The site on this target, a DUF7742 domain-containing protein from Rhodobacterales, poses a problem of mixed chemistry. A short helical stretch interleaves greasy side chains with acidic and basic ones, and flanking loops add more of each kind. A binder has to cover the nonpolar surface without stranding the charges.

Target sequence: MRPVQLADLEIAARVVAAQPAPARRAMVKLLCDQADMADIYRLGCGLAHPKFGTGTLMSAAMKHPQPVKPATSEPAFLTSLALLCAHLGGITPVDM

Starting binder, a 124-residue nanobody: QVQLVESGGGLVQAGDSLRLACAASGITSSLYIVGWFRQAPGKEREYIARIVVIFDIKYYADSVKGRYTISRDNAKNTAYLQMNSLKPEDTANYYCAAVVPGGYRDDSIRWDYWGQGTQVTVSS

This is the structural model for those sequences.
């Protein structure tokens, strides 16, 4: 996928936080995989992917239902942001 | 570890055809992009073709467009380069390269793995 900016993380974390807690890791992976597929589509033909966006994490996240914006201090948002950052950092968590 | 092995090179006459194969092994997931390059003696390596595997999106350099066709067989994890109407200037060592899932990409393709090359020699 394309390089991640802070705005990407906020938008993606809100989409992830909208998921039930057990589904959040899967949503993180899905958003990153969709951004990655859109990025290789753009590299192949120079166009945005109709379902997955432009290759940025934000554009992939914006293809999903946008939740009501909770405060960024909320535990669901912070937990989702942490999951997202761990995934992007290549950190495979040992079972918690 | 992903390994790429080219085959199908050889000595042919001008006007002949050859089919190169790039076989991938050690894959846990599908390749994203397969590219073909060539390097003639004393020249820089030339990017000649690619396929974005999952979307079947193809690119050809102007030097080979209309004469070369890239394809794939996903069941065999193999990409092919069909080379028609070969000319002496097509004489080169031909390499395949691949992009695999993951990582960050800027505006250019980063090739994660490379084959060892296969020689194609076209005599007049």
């Amino acid at each position: 996928m394309r390089p991640v900016q802070l705005a990407d993380l906020e938008i993606a974390a809100r989409v992830v936080a909208a998921q039930p807690a057990p589904a959040r890791r899967a949503m993180v992976k899905l958003l990153c995989d969709q951004a990655d597929m859109a990025d290789i589509y753009r590299l192949g033909c120079g166009l945005a992917h109709p379902k997955f966006g432009t290759g940025t994490l934000m554009s992939a996240a914006m293809k999903h239902p946008q939740p009501v914006k909770p405060a960024t201090s909320e535990p669901a948002f912070l937990t989702s942001l942490a999951l997202l950052c761990a995934h992007l950092g290549g950190i495979t968590p040992v079972d918690m | 570890q992903v390994q790429l092995v080219e085959s199908g090179g050889g000595l042919v006459q001008a006007g002949d055809s050859l089919r190169l194969a790039c076989a991938a092994s050690g894959i846990t997931s599908s390749l994203y992009i397969v590219g073909w390059f060539r390097q003639a003696p004393g020249k820089e390596r030339e990017y000649i073709a690619r396929i974005v595997v999952i979307f079947d999106i193809k690119y050809y350099a102007d030097s080979v467009k209309g004469r070369y066709t890239i394809s794939r067989d996903n069941a065999k994890n193999t990409a092919y380069l069909q080379m028609n109407s070969l000319k002496p200037e097509d004489t080169a060592n031909y390499y395949c390269a691949a992009v695999v899932p993951g990582g960050y990409r800027d505006d250019s393709i980063r090739w994660d793995y490379w084959g060892q090359g296969t020689q194609v020699t076209v005599s007049s």

All structures and binding outcomes here are computational predictions, not measured results. Numbering runs sequentially along each chain, not by an antibody scheme. Every edit is in the binder, in or beside its binding loops, CDR1 to CDR3. Each candidate is compared with the parent sequence, the best design so far, and replaces it only if superior.

## Candidate 1

Problem: What does G to R at position 103 do?

Solution: It is expected to hurt. In CDR3, G103 makes a backbone hydrogen bond with the target's M1, whereas the arginine version has no reliable pose. A long, charged side chain may not fit so close to the target.

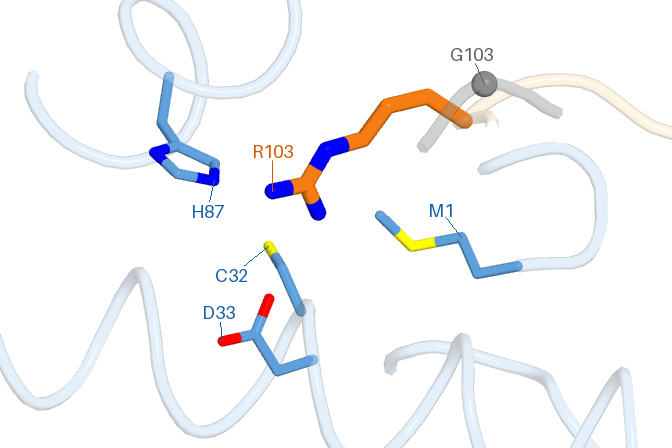
G to R at position 103 near target M1, C32 and D33, with the old side chain gray, the new one orange and target residues blue. Here and below, any dashes link polar atoms that lie close in one sampled model; the text goes by what most predictions agree on, which may be fewer bonds.

## Candidate 2

Problem: How do R to V at position 50 and R to H at position 105 fare together?

Solution: The pair is inferior by the score, and its placement is uncertain. R50 in CDR2 had hydrogen-bonded to the target backbone at L43 and G44. R105 in CDR3 had formed salt bridges with target D36 and D39. Both replacements are shorter and largely uncharged, so either could be responsible.

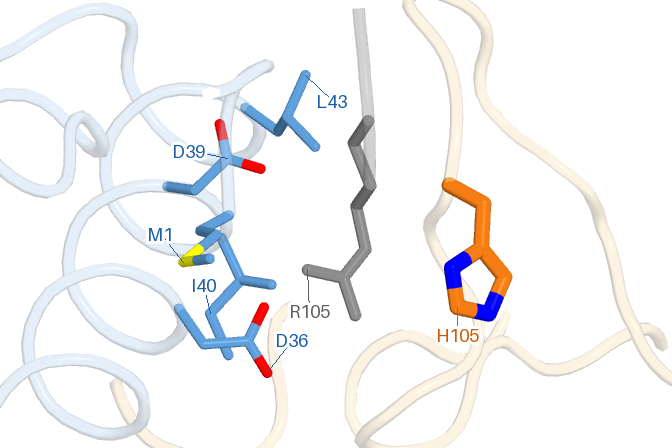
R to H at position 105, overlaid on the parent's pose, with target D36, D39, I40 and L43.

## Candidate 3

Problem: Does Y to I at position 104 matter?

Solution: The score is essentially unchanged. Y104 in CDR3 rests against target M1, P3 and V4, while isoleucine reaches only M1. The binder's R105 also loses its salt bridge to target D39. These contacts appear dispensable here.

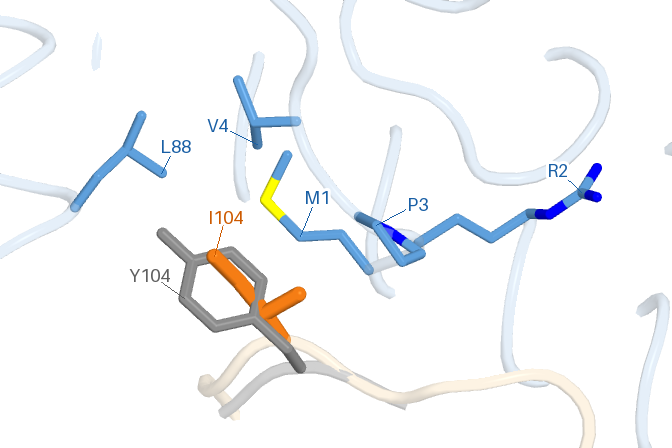
Y to I at position 104, with target M1, P3 and V4.

## Candidate 4

Problem: What follows from Y to K at position 32?

Solution: This edit is expected to hurt. Y32 in CDR1 hydrogen-bonds to target D36 and lies against I40, but with lysine the model finds no dependable arrangement. Lysine could pair with the acid, yet probably covers the nonpolar neighbour less well than a ring.

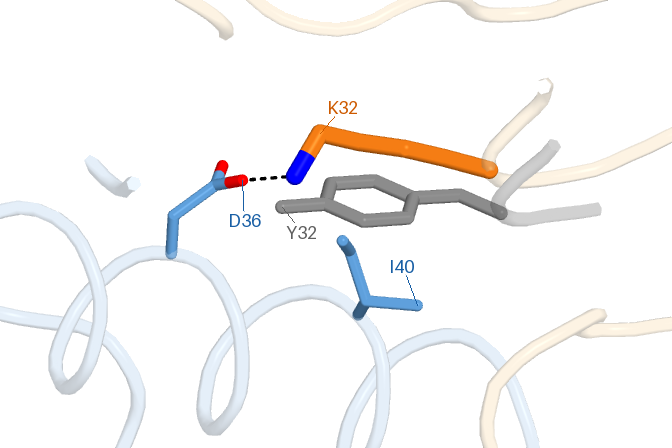
Y to K at position 32, with target D36 and I40.

## Candidate 5

Problem: What about R to Y at position 50 with Y to F at position 104?

Solution: By the score, the combination is inferior, and no clear pose emerges. Tyrosine replaces the arginine that bonded to the target backbone, while phenylalanine keeps the ring that met target M1, P3 and V4. Since position 104 tolerates isoleucine, suspicion falls on position 50, though that edit is not isolated.

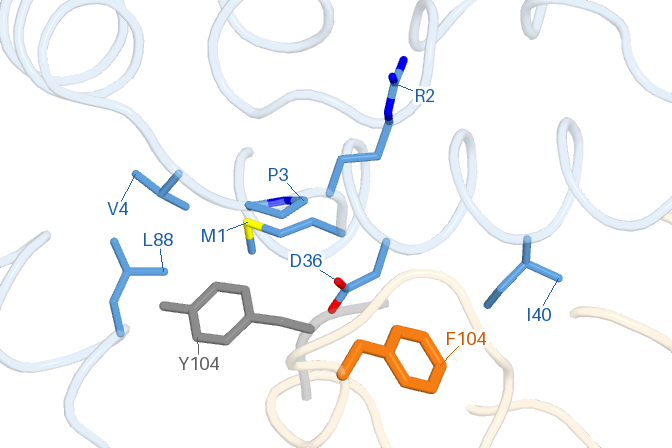
Y to F at position 104, with target M1, P3 and V4.

## Candidate 6

Problem: How does V to M at position 52 compare?

Solution: Methionine is expected to hurt. V52 in CDR2 only grazes target I40 and G44, and the edited binder cannot be placed with confidence. A long, flexible chain may be the wrong shape for this gap.

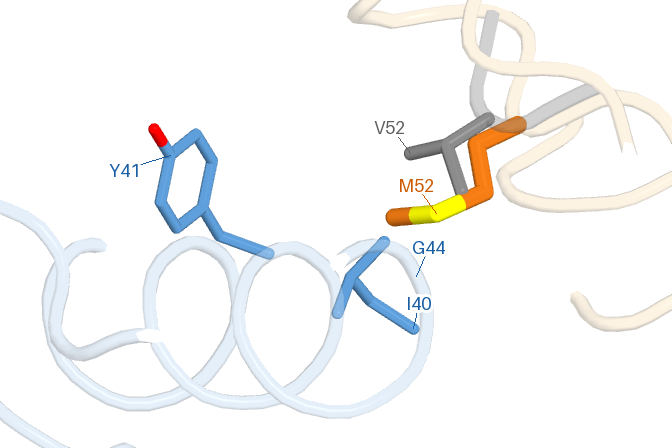
V to M at position 52, with target I40, Y41 and G44.

## Candidate 7

Problem: What does G to T at position 102 do?

Solution: It is far superior by the score and enters the parent sequence. G102 in CDR3 made a backbone hydrogen bond to target D36, yet threonine holds no lasting contact. Elsewhere, the binder's L31 settles against target D36 and M37, and its I33 against L43. Binder Y32 loses its hydrogen bond and its contact with I40, and G103 its bond to M1. Threonine may restrict the loop and reseat the binder, an indirect effect.

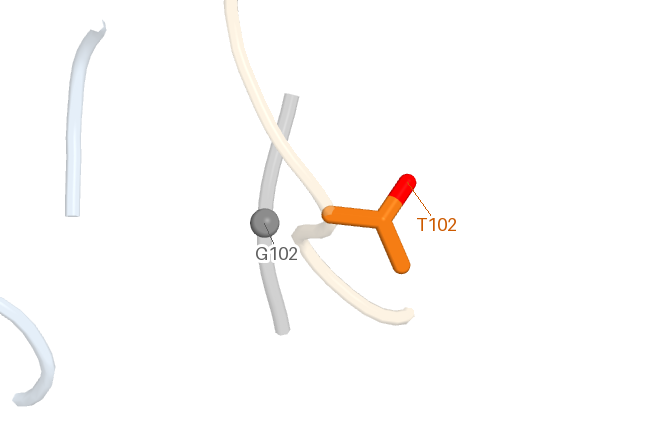
G to T at position 102, with the old binder overlaid on the new pose and no target residue near enough to draw.

## Candidate 8

Problem: What happens with V to W at position 52?

Solution: Tryptophan is expected to hurt badly, and it leaves no trustworthy pose. V52 now sits against target G44. Glycine lets a partner approach the helix closely, probably leaving too little room for a double ring.

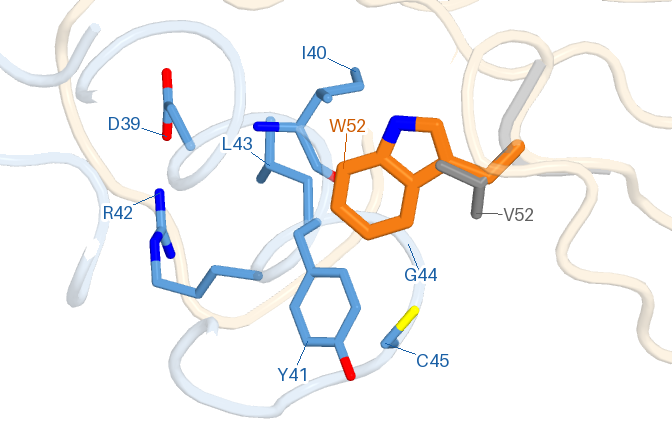
V to W at position 52, overlaid on the parent's pose, with target I40, L43 and G44.

## Candidate 9

Problem: How does L to V at position 31 fare?

Solution: The candidate is inferior by the score. In CDR1, valine keeps leucine's contacts with target D36 and M37 and adds I40. Other contacts are gained too, but binder I33 leaves target G44 and binder P101 leaves L43. This mixed exchange does not clearly explain the decline.

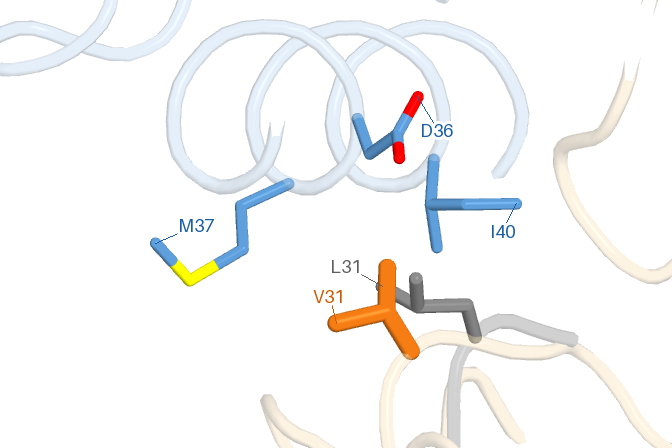
L to V at position 31, with target D36, M37 and I40.

## Candidate 10

Problem: What is the effect of F to V at position 55?

Solution: It is expected to hurt a great deal. F55 in CDR2 nestles among target M37, Y41 and H49, while the valine version has no settled pose. A small branched group presumably cannot span all three.

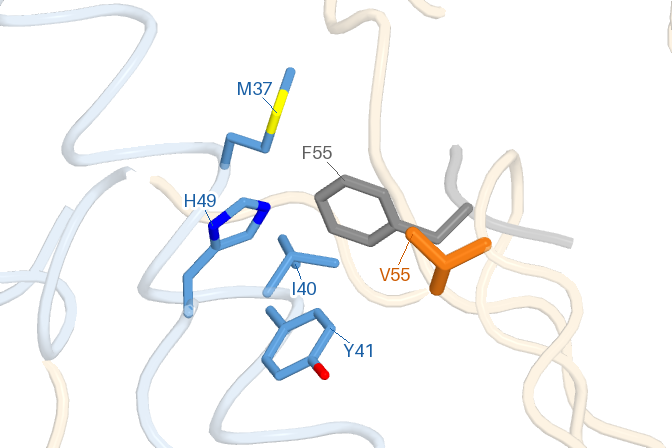
F to V at position 55, with target M37, Y41 and H49.

## Candidate 11

Problem: What does V to I at position 52 bring?

Solution: Isoleucine is expected to help, and the parent sequence takes it up. It keeps valine's contact with target G44 and also meets I40, while binder D107 gains a backbone hydrogen bond to target R42. Binder I33 and P101 lose the same contacts as in candidate 9, so those losses need not be costly. One extra carbon on a compact branched frame seems to suit the gap.

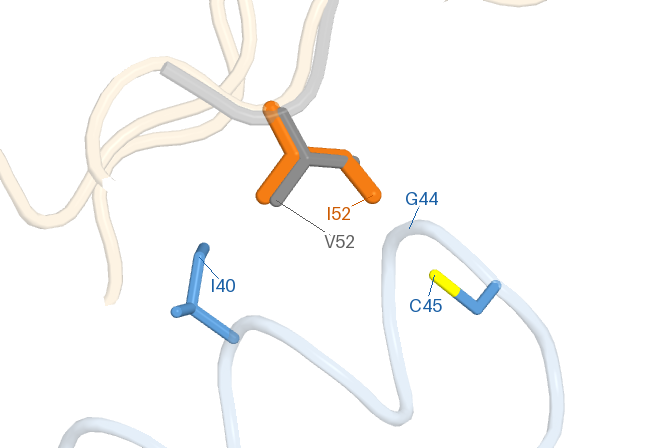
V to I at position 52, with target I40, G44 and C45.

## Candidate 12

Problem: How does F to L at position 55 compare?

Solution: Leucine is far inferior by the score, with no convincing pose. It stays nonpolar but lacks the flat face that phenylalanine offers target M37, Y41 and H49, suggesting that greasiness alone is insufficient.

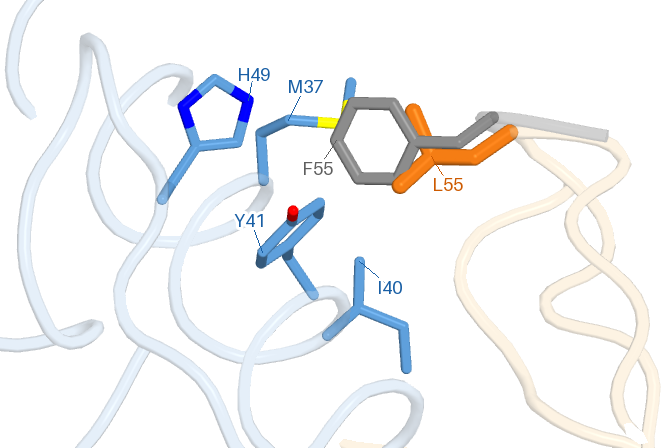
F to L at position 55, with target M37, Y41 and H49.

## Candidate 13

Problem: What comes of I to V at position 33?

Solution: The edit is expected to hurt severely. I33 in CDR1 touches both I40 and L43 of the target, and valine retains only I40. Isoleucine's extra carbon apparently lets one side chain bridge two nonpolar residues a helical turn apart.

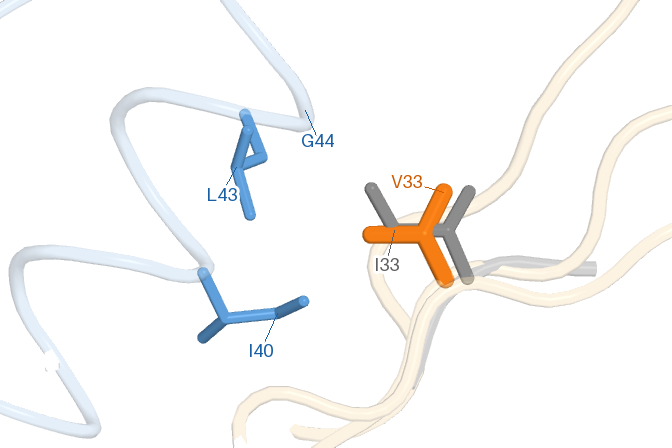
I to V at position 33, with target I40, L43 and G44.

## Candidate 14

Problem: Does D to Y at position 107 matter?

Solution: The two designs are about level by the score, so aspartate stays. D107 in CDR3 forms salt bridges with target R2 and R42 and a backbone hydrogen bond to R42. Tyrosine merely leans on R2. The charge pairs may be worth little because water competes for them, or the ring may compensate.

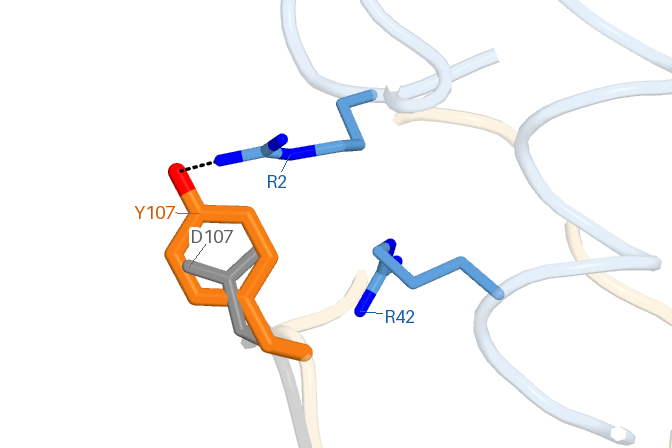
D to Y at position 107, with target R2 and R42.

## Candidate 15

Problem: What does F to M at position 55 do?

Solution: By the score, it is greatly inferior. Methionine keeps target M37 and Y41 but misses H49. Binder L31 also loses M37 and binder I57 loses C45, although P101 regains L43. A flexible chain seems a poor substitute for the rigid ring.

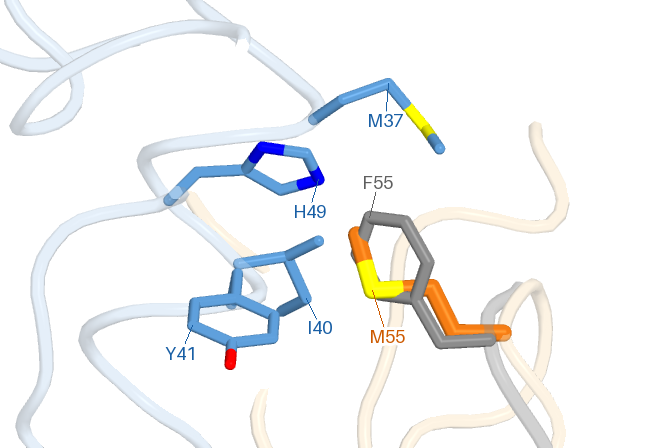
F to M at position 55, with target M37, Y41 and H49.

## Candidate 16

Problem: What follows from L to H at position 31?

Solution: Histidine is expected to hurt. Like leucine, it touches target D36 and M37, though binder D107 loses its backbone bond to R42. A polar ring may suit M37 less well, but the contacts leave the cause open.

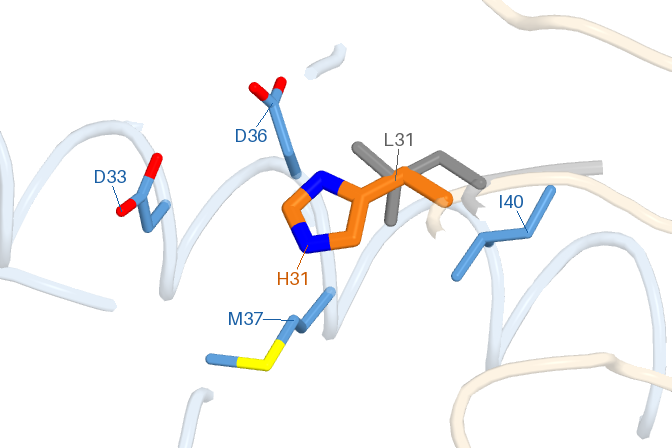
L to H at position 31, with target D36, M37 and I40.

## Candidate 17

Problem: How do L to V at position 31 and I to L at position 109 fare together?

Solution: The pair is superior by the score, and both edits join the parent sequence. V31 again adds target I40 to D36 and M37. In CDR3, L109 lies against target L43, which isoleucine only brushed. Binder G103 recovers its bond to M1, while R105 leaves L43 and D107 loses its R42 salt bridge. Valine alone was inferior in an earlier parent, and leucine is untested alone, so neither can take the credit.

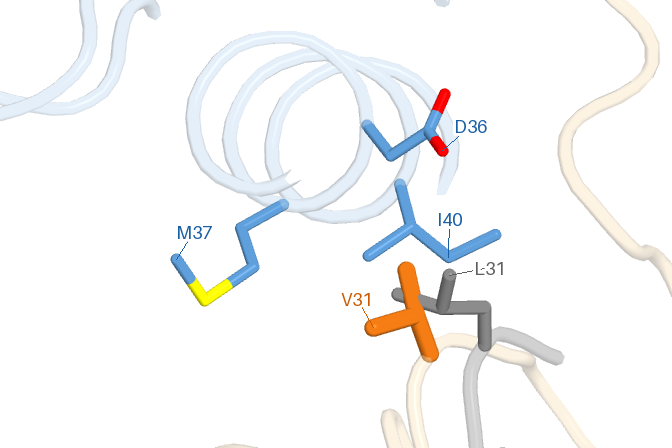
L to V at position 31, with target D36, M37 and I40.

## Candidate 18

Problem: What happens with F to Y at position 55?

Solution: Tyrosine is expected to hurt greatly. It keeps contact with target M37, Y41 and H49 and adds hydrogen bonds to H49 and the M37 backbone, but binder I57 loses Y41. The hydroxyl may shift the loop, or cost more to strip of water than its bonds repay.

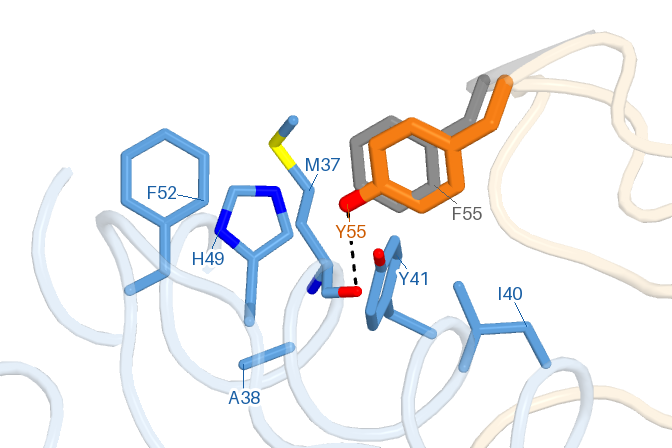
F to Y at position 55, with target M37, Y41 and H49.

## What this target wants

Candidate 17 is the overall best, far superior to the start by the score, with a confidently predicted interface. It carries L to V at position 31, V to I at position 52, G to T at position 102 and I to L at position 109.

Final sequence: QVQLVESGGGLVQAGDSLRLACAASGITSSVYIVGWFRQAPGKEREYIARIIVIFDIKYYADSVKGRYTISRDNAKNTAYLQMNSLKPEDTANYYCAAVVPTGYRDDSLRWDYWGQGTQVTVSS

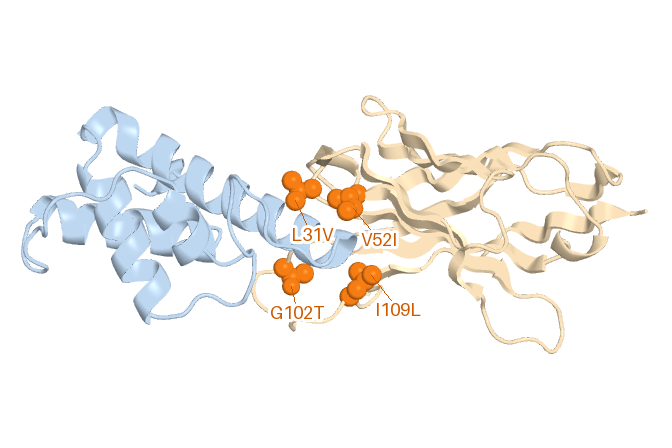
The final complex, with the target pale blue, the binder pale orange and side chains that differ from the start as orange spheres.

The predictions favor closely fitted nonpolar side chains along the target's helix. In the binder, position 55 wants phenylalanine against target M37, Y41 and H49, and position 33 wants isoleucine across I40 and L43. Position 52 prefers isoleucine over target G44. V31 and L109, favored as a pair, cover more of this face, and T102 appears to help indirectly.

Polar contacts give a more mixed picture. Binder R50, which bonds to the target backbone, is prudent to keep, though it is never edited alone. Positions 104 and 107 each tolerate a substitution that sheds contacts.

The predictions argue against valine, leucine, methionine or tyrosine at position 55, valine at 33, methionine or tryptophan at 52 and histidine at 31. In the starting design, they also disfavor lysine at 32 and arginine at 103. At this site, modelled fit appears to count for more than added hydrogen bonds.